Interviewer: The surface in question belongs to a four helix bundle protein from bacteria, and the binder is a nanobody. Which part of the target does it cover? Here are the two chains, numbered straight along each one.
Target: MAHLKLDELVVYRRSEELADHCWNLVWAWDSFARETVGRQLIRAADSIGANIAEGFGRASTADNQRFVRIARGSLYEVRHFLRRADARGLVGEREKKRLREITCELPRLLNGYLRSLKCASVVAEQGP
Starting binder: QVQLVESGGSLVQPGGSLRLSCAASGRDLDDYVFGWFRQAPGKEREFVAAIKWSTGGTNYADSAKGRFTLSRDNTKNTVYLQMNSLKPDDTAVYYCAALELWSGLIIEENFAYWGQGTQVTVSS

Folding the sequences together gives this model.
């Protein structure tokens, strides 16, 4: 069986892309916004990839799936803080459109990854 | 795609002020971050300040904070760098550059469009 690397995992790459877009968003805010909502947004965004990576390094599929669900929780935190930033006039229309595309796609990728781990676990138990 | 023309570089005395201009031409300027970089003799090029066209939000290098102000004029499609309290260490060729939003992180390596540079010299 081919050995999949973390940086080849699509959900991981897209989580990094979302985090980089959040970084670019916060980058030009005033210091009050950066140190408050900006700090929380960046922490949540980076946590998505961090939890995917943590799960990937775990010995059991069950542990991996648990961390991927934690990553999904961090994605909902990102959506929350983006909503709060938008309400405070910190998100331009083009930034909002781009971020919406990624934040709508990433839950599907996370859920697909979770399903692939479940299917892989079932097949491994049935193998020789 | 965007084209950039800098102007305003000059010789000034320490403590003086100077305003650099970067005229941008192209479509959809709202899709760009515009930055100023500088390169002093014998040194690597360094970031000075940048502005998101769409929001007017700015970010400054530590060396520029408190002394330099970046702004834009939507009617003239021009970015301005107001430099106050100039020091000999500010002597450099100043470059205007542009980065397309969403092409990657806002770092020098991702700025794809560059002007020809304008010389600023601070000496007595």

Designer: It covers a patch built from two stretches of helix. One carries the target's D20, H21, W23, N24 and W27, with A28 just beyond. The other carries R94, E95 and R98. So there is a broad aromatic, W27, next to a cluster of charges. On the binder, V33, F47, A50 and N59 rest on W27, D28 and D31 pair with R94, and the third loop lies along the first helix. All of this is modelled: the structures are computed, and the binding outcomes are estimates drawn from predicted interfaces, with nothing measured.

Interviewer: Take the first design, with D30E, L101I and L105P. Does it weaken or strengthen the predicted association with the target?

Designer: In the starting binder, D30 packs against R94, L105 rests on D20 and W23, and L101 has no steady contact. The prediction is a stronger association, so all three substitutions carry forward. E30 now forms a salt bridge with R94, I101 makes a backbone hydrogen bond to N24, and P105 keeps only D20. The new charge pairing probably helps, but the three changes can't be separated.

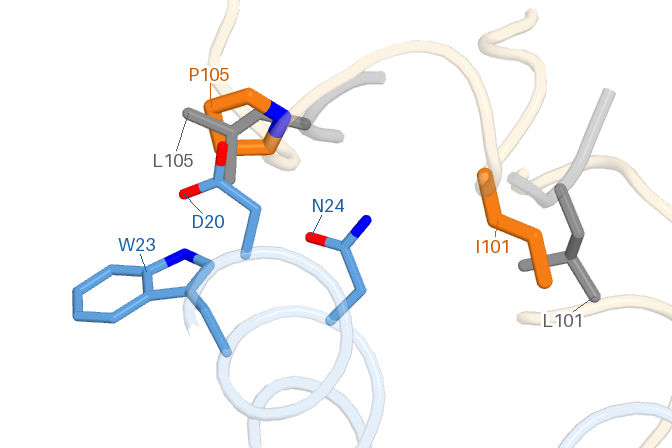
Close-up of L105P and L101I near the target's D20, W23 and N24, with old side chains gray, new ones orange and target residues blue. Here and below, any dashes link polar atoms that lie close in one sampled model; the text counts only contacts that most of the models share.

Interviewer: Next come D28T, T55N and I101L. Do they make the association less stable?

Designer: D28 has no steady contact by now, T55 only grazes G92 and E95, and I101 holds N24 through its backbone. Yes, the complex is predicted to be less stable, and the best design so far stands. T28 still touches nothing steadily, N55 grazes E95 alone, and L101 keeps its hydrogen bond and even packs on N24. These contacts don't explain the loss.

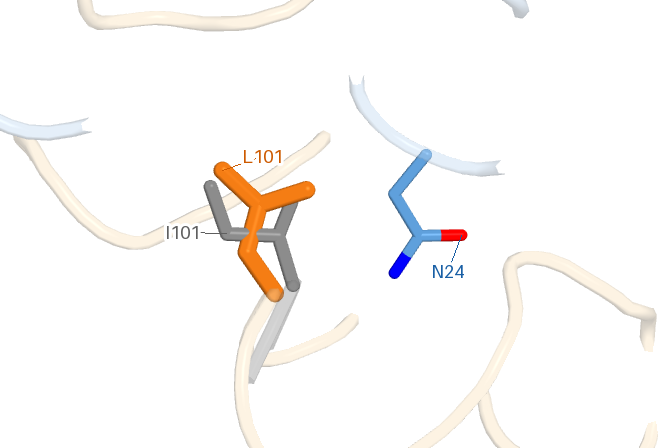
Close-up of I101L beside the target's N24.

Interviewer: What happens to affinity when V33D, A50V and K52R go in together?

Designer: V33 and A50 both pack on W27. K52 hydrogen-bonds to the backbone of N24, lies against A28 and E95, and forms a salt bridge with E95. Predicted affinity falls sharply, and the substitutions are dropped. The model no longer places the binder dependably, so there are no new contacts to read. One plausible problem is D33, which puts a charge where a nonpolar side chain met an aromatic ring.

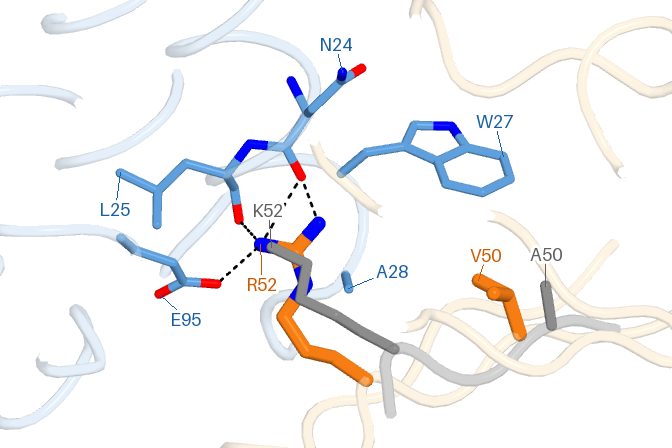
Close-up of K52R and A50V, with the target's N24, L25, W27, A28 and E95.

Interviewer: Now S54D with E100N. Weaker or stronger?

Designer: Neither S54 nor E100 has a steady contact to lose. The association is predicted to strengthen, and both substitutions join the best design so far. D54 now packs on R94, while N100 still touches nothing steadily. A negative side chain beside a positive one is a likely reason.

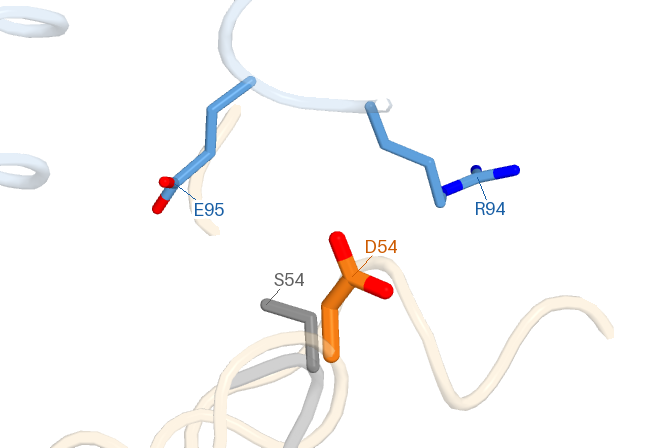
Close-up of S54D near the target's R94 and E95.

Interviewer: Does the design with T58K, N59R and G104Y form a less stable complex?

Designer: T58 only brushes A28. N59 packs on W27 and hydrogen-bonds to its backbone, and G104 makes a backbone hydrogen bond to N24. No, the complex is predicted to be more stable, and the trio is kept. R59 and Y104 preserve those contacts, K58 still just brushes A28, and I101 now packs on N24. Against that, V33 loses W27, and R59 sits near the target's R34, which has the same charge. The contacts give no clear cause for the gain.

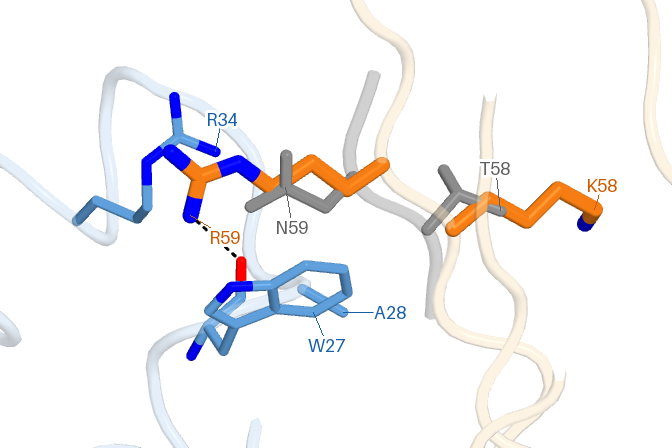
Close-up of N59R and T58K, with the target's W27, A28 and R34.

Interviewer: And affinity, when T55I, R59A and P105S are introduced?

Designer: T55 grazes G92 and E95, R59 holds W27 as just described, and P105 packs on D20. Predicted affinity drops a long way, so none of the three is kept. A59 still packs on W27 but loses the hydrogen bond, I55 grazes the same two residues, and S105 hydrogen-bonds to D20. Around them, V33 and K52 gain W27, while F47 loses it, K52 leaves A28 and I101 leaves N24. Alanine's side chain cannot hydrogen-bond, which may be part of the cost.

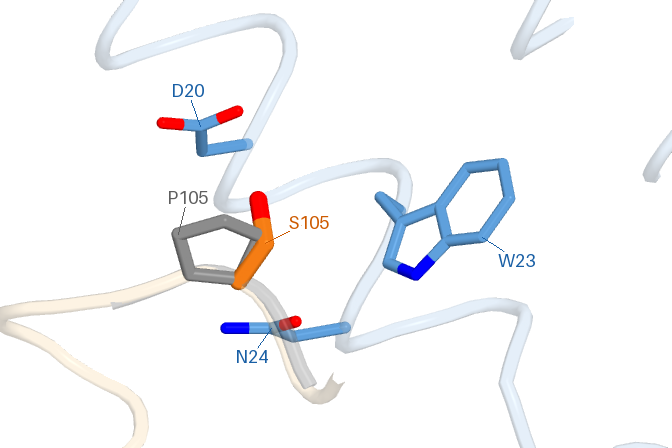
Close-up of P105S near the target's D20, W23 and N24.

Interviewer: The next design has E30D, R59N and W102Y. Does it weaken or strengthen the association?

Designer: E30 packs on R94 and pairs with its charge, R59 holds W27, and W102 spreads over H21, E95 and R98. The association is predicted to weaken, and the best design so far is unchanged. Y102 reaches only R98. D30 stays on R94 with a backbone hydrogen bond but no salt bridge, and N59 keeps both its W27 contacts. V33 regains W27, while the binder's K65 comes near the like-charged R34. The smaller ring at 102 probably covers less of the target.

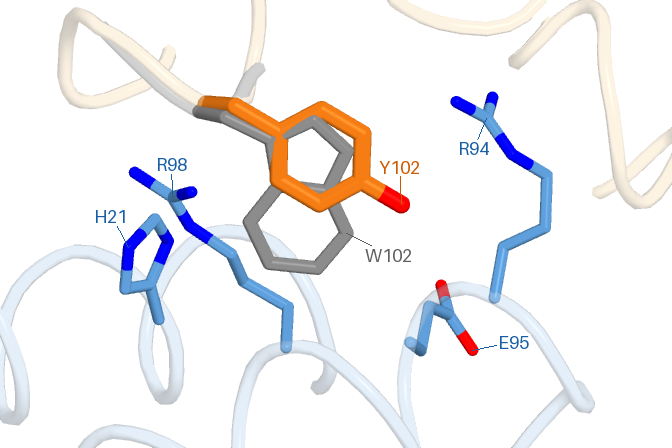
Close-up of W102Y among the target's H21, R94, E95 and R98.

Interviewer: With D54L, W102D and Y104W, is the complex less stable?

Designer: D54 packs on R94, W102 has its three partners, and Y104 bonds to N24 through its backbone. Yes, it is predicted to be less stable, and the design is set aside. D102 forms a salt bridge with R98 but gives up H21 and E95. L54 still packs on R94, W104 keeps its backbone bond, and I101 loses its packing on N24. One charge pair probably doesn't replace a broad aromatic surface.

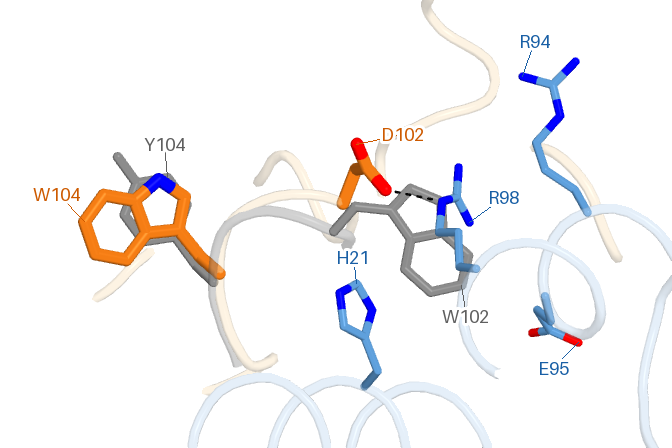
Close-up of W102D and Y104W, with the target's H21, R94, E95 and R98.

Interviewer: What does affinity do with D31W, I101F and I106Q?

Designer: D31 forms a salt bridge with R94. I101 and I106 each make a backbone hydrogen bond to N24 and pack on it, and I106 also lies on W27. Predicted affinity falls steeply, and nothing is carried forward. The binder has no reliable modelled position, so new contacts can't be described. Losing the negative charge at 31 and a nonpolar side chain at 106 are both plausible causes.

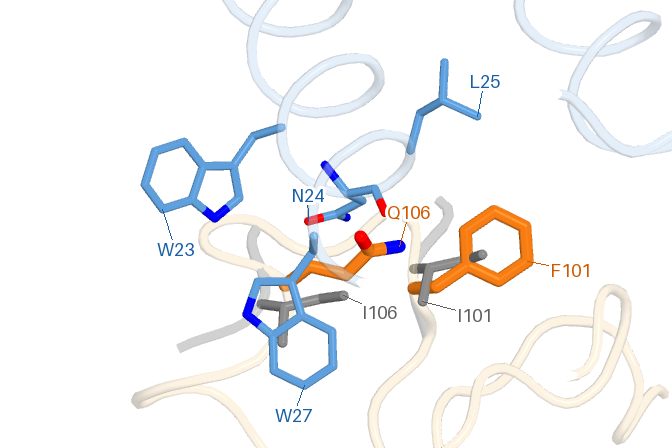
Close-up of I101F and I106Q, laid onto the earlier design's pose, near the target's W23, N24, L25 and W27.

Interviewer: I101D and P105L are next. Weaker or stronger?

Designer: I101 bonds to and packs on N24, and P105 packs on D20. The association is predicted to be much weaker, and both substitutions are dropped. D101 keeps the backbone bond but not the packing, while L105 touches D20 and W23. V33 gains W27. W102 leaves H21 and E95, picking up R94 and a backbone hydrogen bond to R98. A charged side chain probably suits position 101 less well than a nonpolar one.

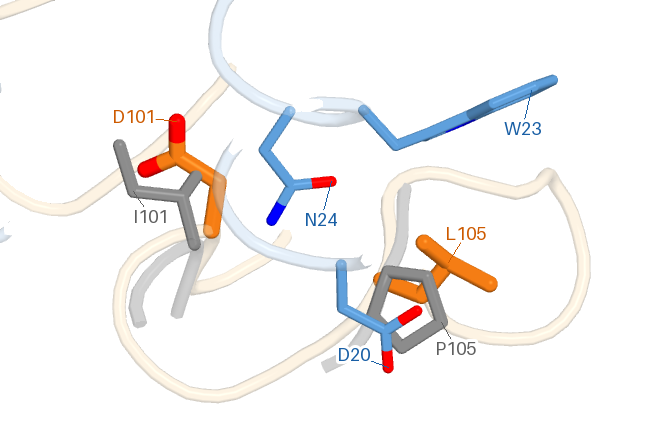
Close-up of P105L and I101D near the target's D20, W23 and N24.

Interviewer: Do D31E, I101M and I106F make the complex less stable?

Designer: These positions hold the D31 salt bridge with R94 and the two isoleucines on N24 and W27. Yes, much less stable by prediction, and the best design so far remains. E31 keeps the salt bridge and also packs on R94. M101 keeps its backbone bond but packs on R94 and E95, and F106 keeps its packing but loses its backbone bond. Nearby, W102 adds R94, S103 bonds to N24, Y104 swaps that bond for packing on D20, and P105 leaves D20. The bulkier F106 may disturb the loop.

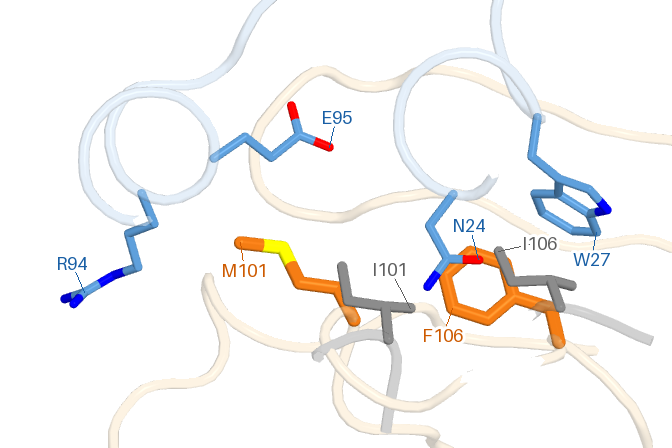
Close-up of I106F and I101M, with the target's N24, W27, R94 and E95.

Interviewer: How does affinity respond to R59L, W102Q and I106L?

Designer: R59 holds W27, W102 covers H21, E95 and R98, and I106 sits on N24 and W27. Predicted affinity falls far, and the design is discarded. Again the model gives no trustworthy placement. Q102 lacks an aromatic ring and L59 cannot hydrogen-bond through its side chain, so either could contribute.

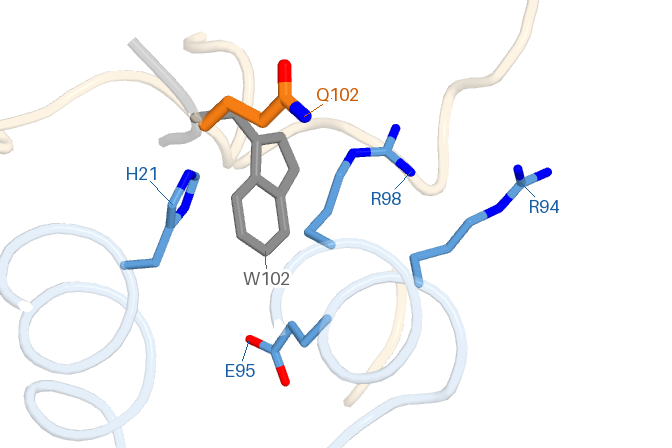
Close-up of W102Q among the target's H21, R94, E95 and R98.

Interviewer: Then E30R, G57D and Y104H. Does the association weaken or strengthen?

Designer: E30 pairs with R94, G57 brushes A28, and Y104 uses its backbone on N24. It does neither: the prediction is about level, so the best design so far stays. R30 still packs on R94 despite the matching charge, D57 still brushes A28, and H104 keeps the backbone bond. The contacts don't show why the charge reversal at 30 is tolerated.

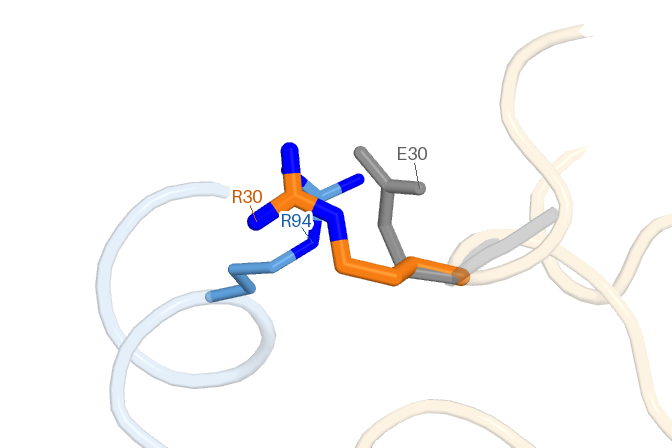
Close-up of E30R beside the target's R94.

Interviewer: With K52Y, G57R and R59K, is the complex less stable?

Designer: K52 bonds to the backbone of N24, packs on A28 and pairs with E95. G57 brushes A28, and R59 holds W27. No, it is predicted to be more stable, and all three substitutions are kept. Y52 gives up the salt bridge but keeps N24 and A28 and adds W27. R57 packs on A28 and W29 and hydrogen-bonds to the backbone of L90. K59 keeps its W27 contacts, adds A28 and remains near R34. The wider contact, with an aromatic ring on W27, probably outweighs the lost charge pair.

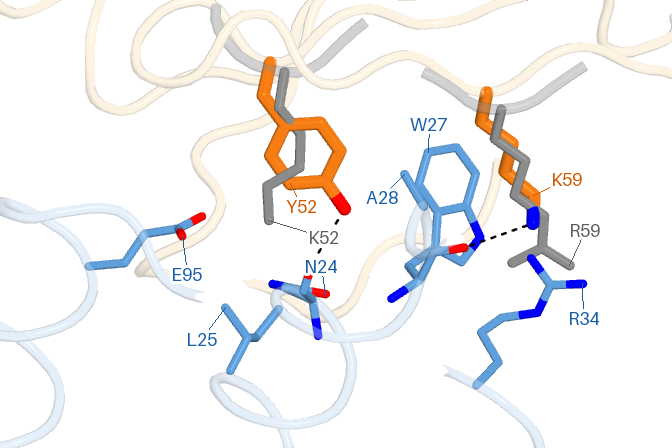
Close-up of K52Y and R59K, with the target's N24, L25, W27, A28, R34 and E95.

Interviewer: What happens to affinity with R57I, I101L and P105R?

Designer: R57 has the contacts just described, I101 holds N24, and P105 packs on D20. Predicted affinity falls heavily, and the three are rejected. I57 keeps only A28. L101 holds N24 as before, R105 packs on D20 and W23, and T55 loses its packing on E95. Isoleucine cannot make R57's hydrogen bond, a likely part of the loss.

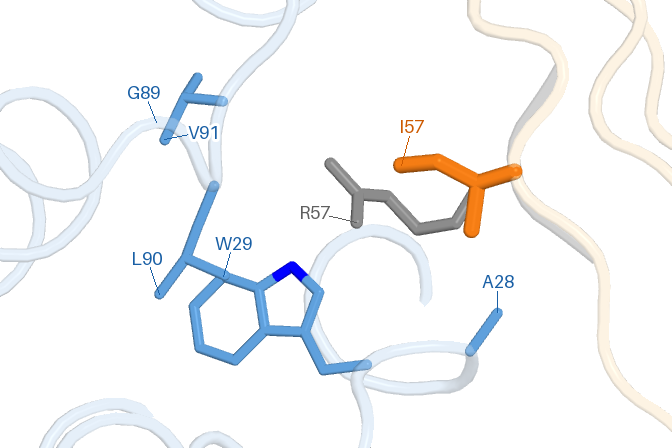
Close-up of R57I near the target's A28, W29, G89, L90 and V91.

Interviewer: Which design comes out best overall?

Designer: The one that took in K52Y, G57R and R59K, on top of the earlier gains. It is predicted to bind far better than the starting binder.
Best binder: QVQLVESGGSLVQPGGSLRLSCAASGRDLEDYVFGWFRQAPGKEREFVAAIYWDTGRKKYADSAKGRFTLSRDNTKNTVYLQMNSLKPDDTAVYYCAALNIWSYPIIEENFAYWGQGTQVTVSS

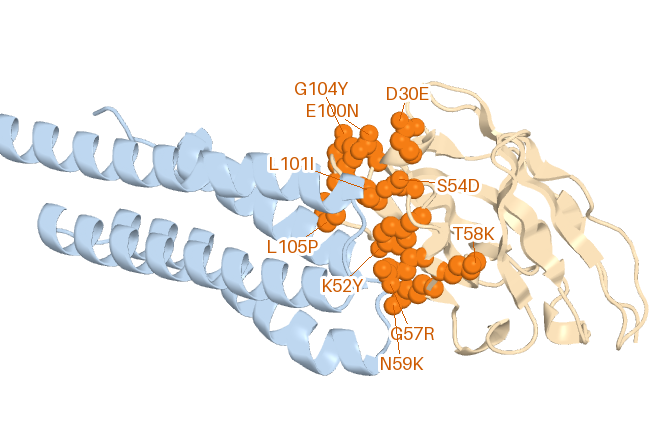
The whole complex, with the target pale blue, the binder pale orange and the side chains that differ from the start shown as orange spheres.

Interviewer: So what does this target want from a binder?

Designer: The predictions favor a broad, mostly nonpolar cover over W27 and N24, edged with well-placed charge. At 102 they favor tryptophan: tyrosine, aspartate and glutamine all came in losing designs. Isoleucine looks best at 101 and 106, and proline at 105, though those replacements were always tested in company. V33 and A50 are best left alone, on the evidence of one joint test.

Near R94, aspartate suits 31 and 54. Position 30 is less clear, since glutamate arrived with a gain but arginine did about as well. At 59, a long side chain that can hydrogen-bond to W27's backbone is favored, and lysine or arginine serves despite R34. Tyrosine at 52 and arginine at 57 arrived together, so their shares are unknown. Position 104 works through its backbone, and histidine there cost nothing noticeable.

What to avoid is trading the tryptophan at 102 for a single charge pair, or putting a purely nonpolar side chain at 59. And a contact that survives is no guarantee: several losing designs kept most of theirs.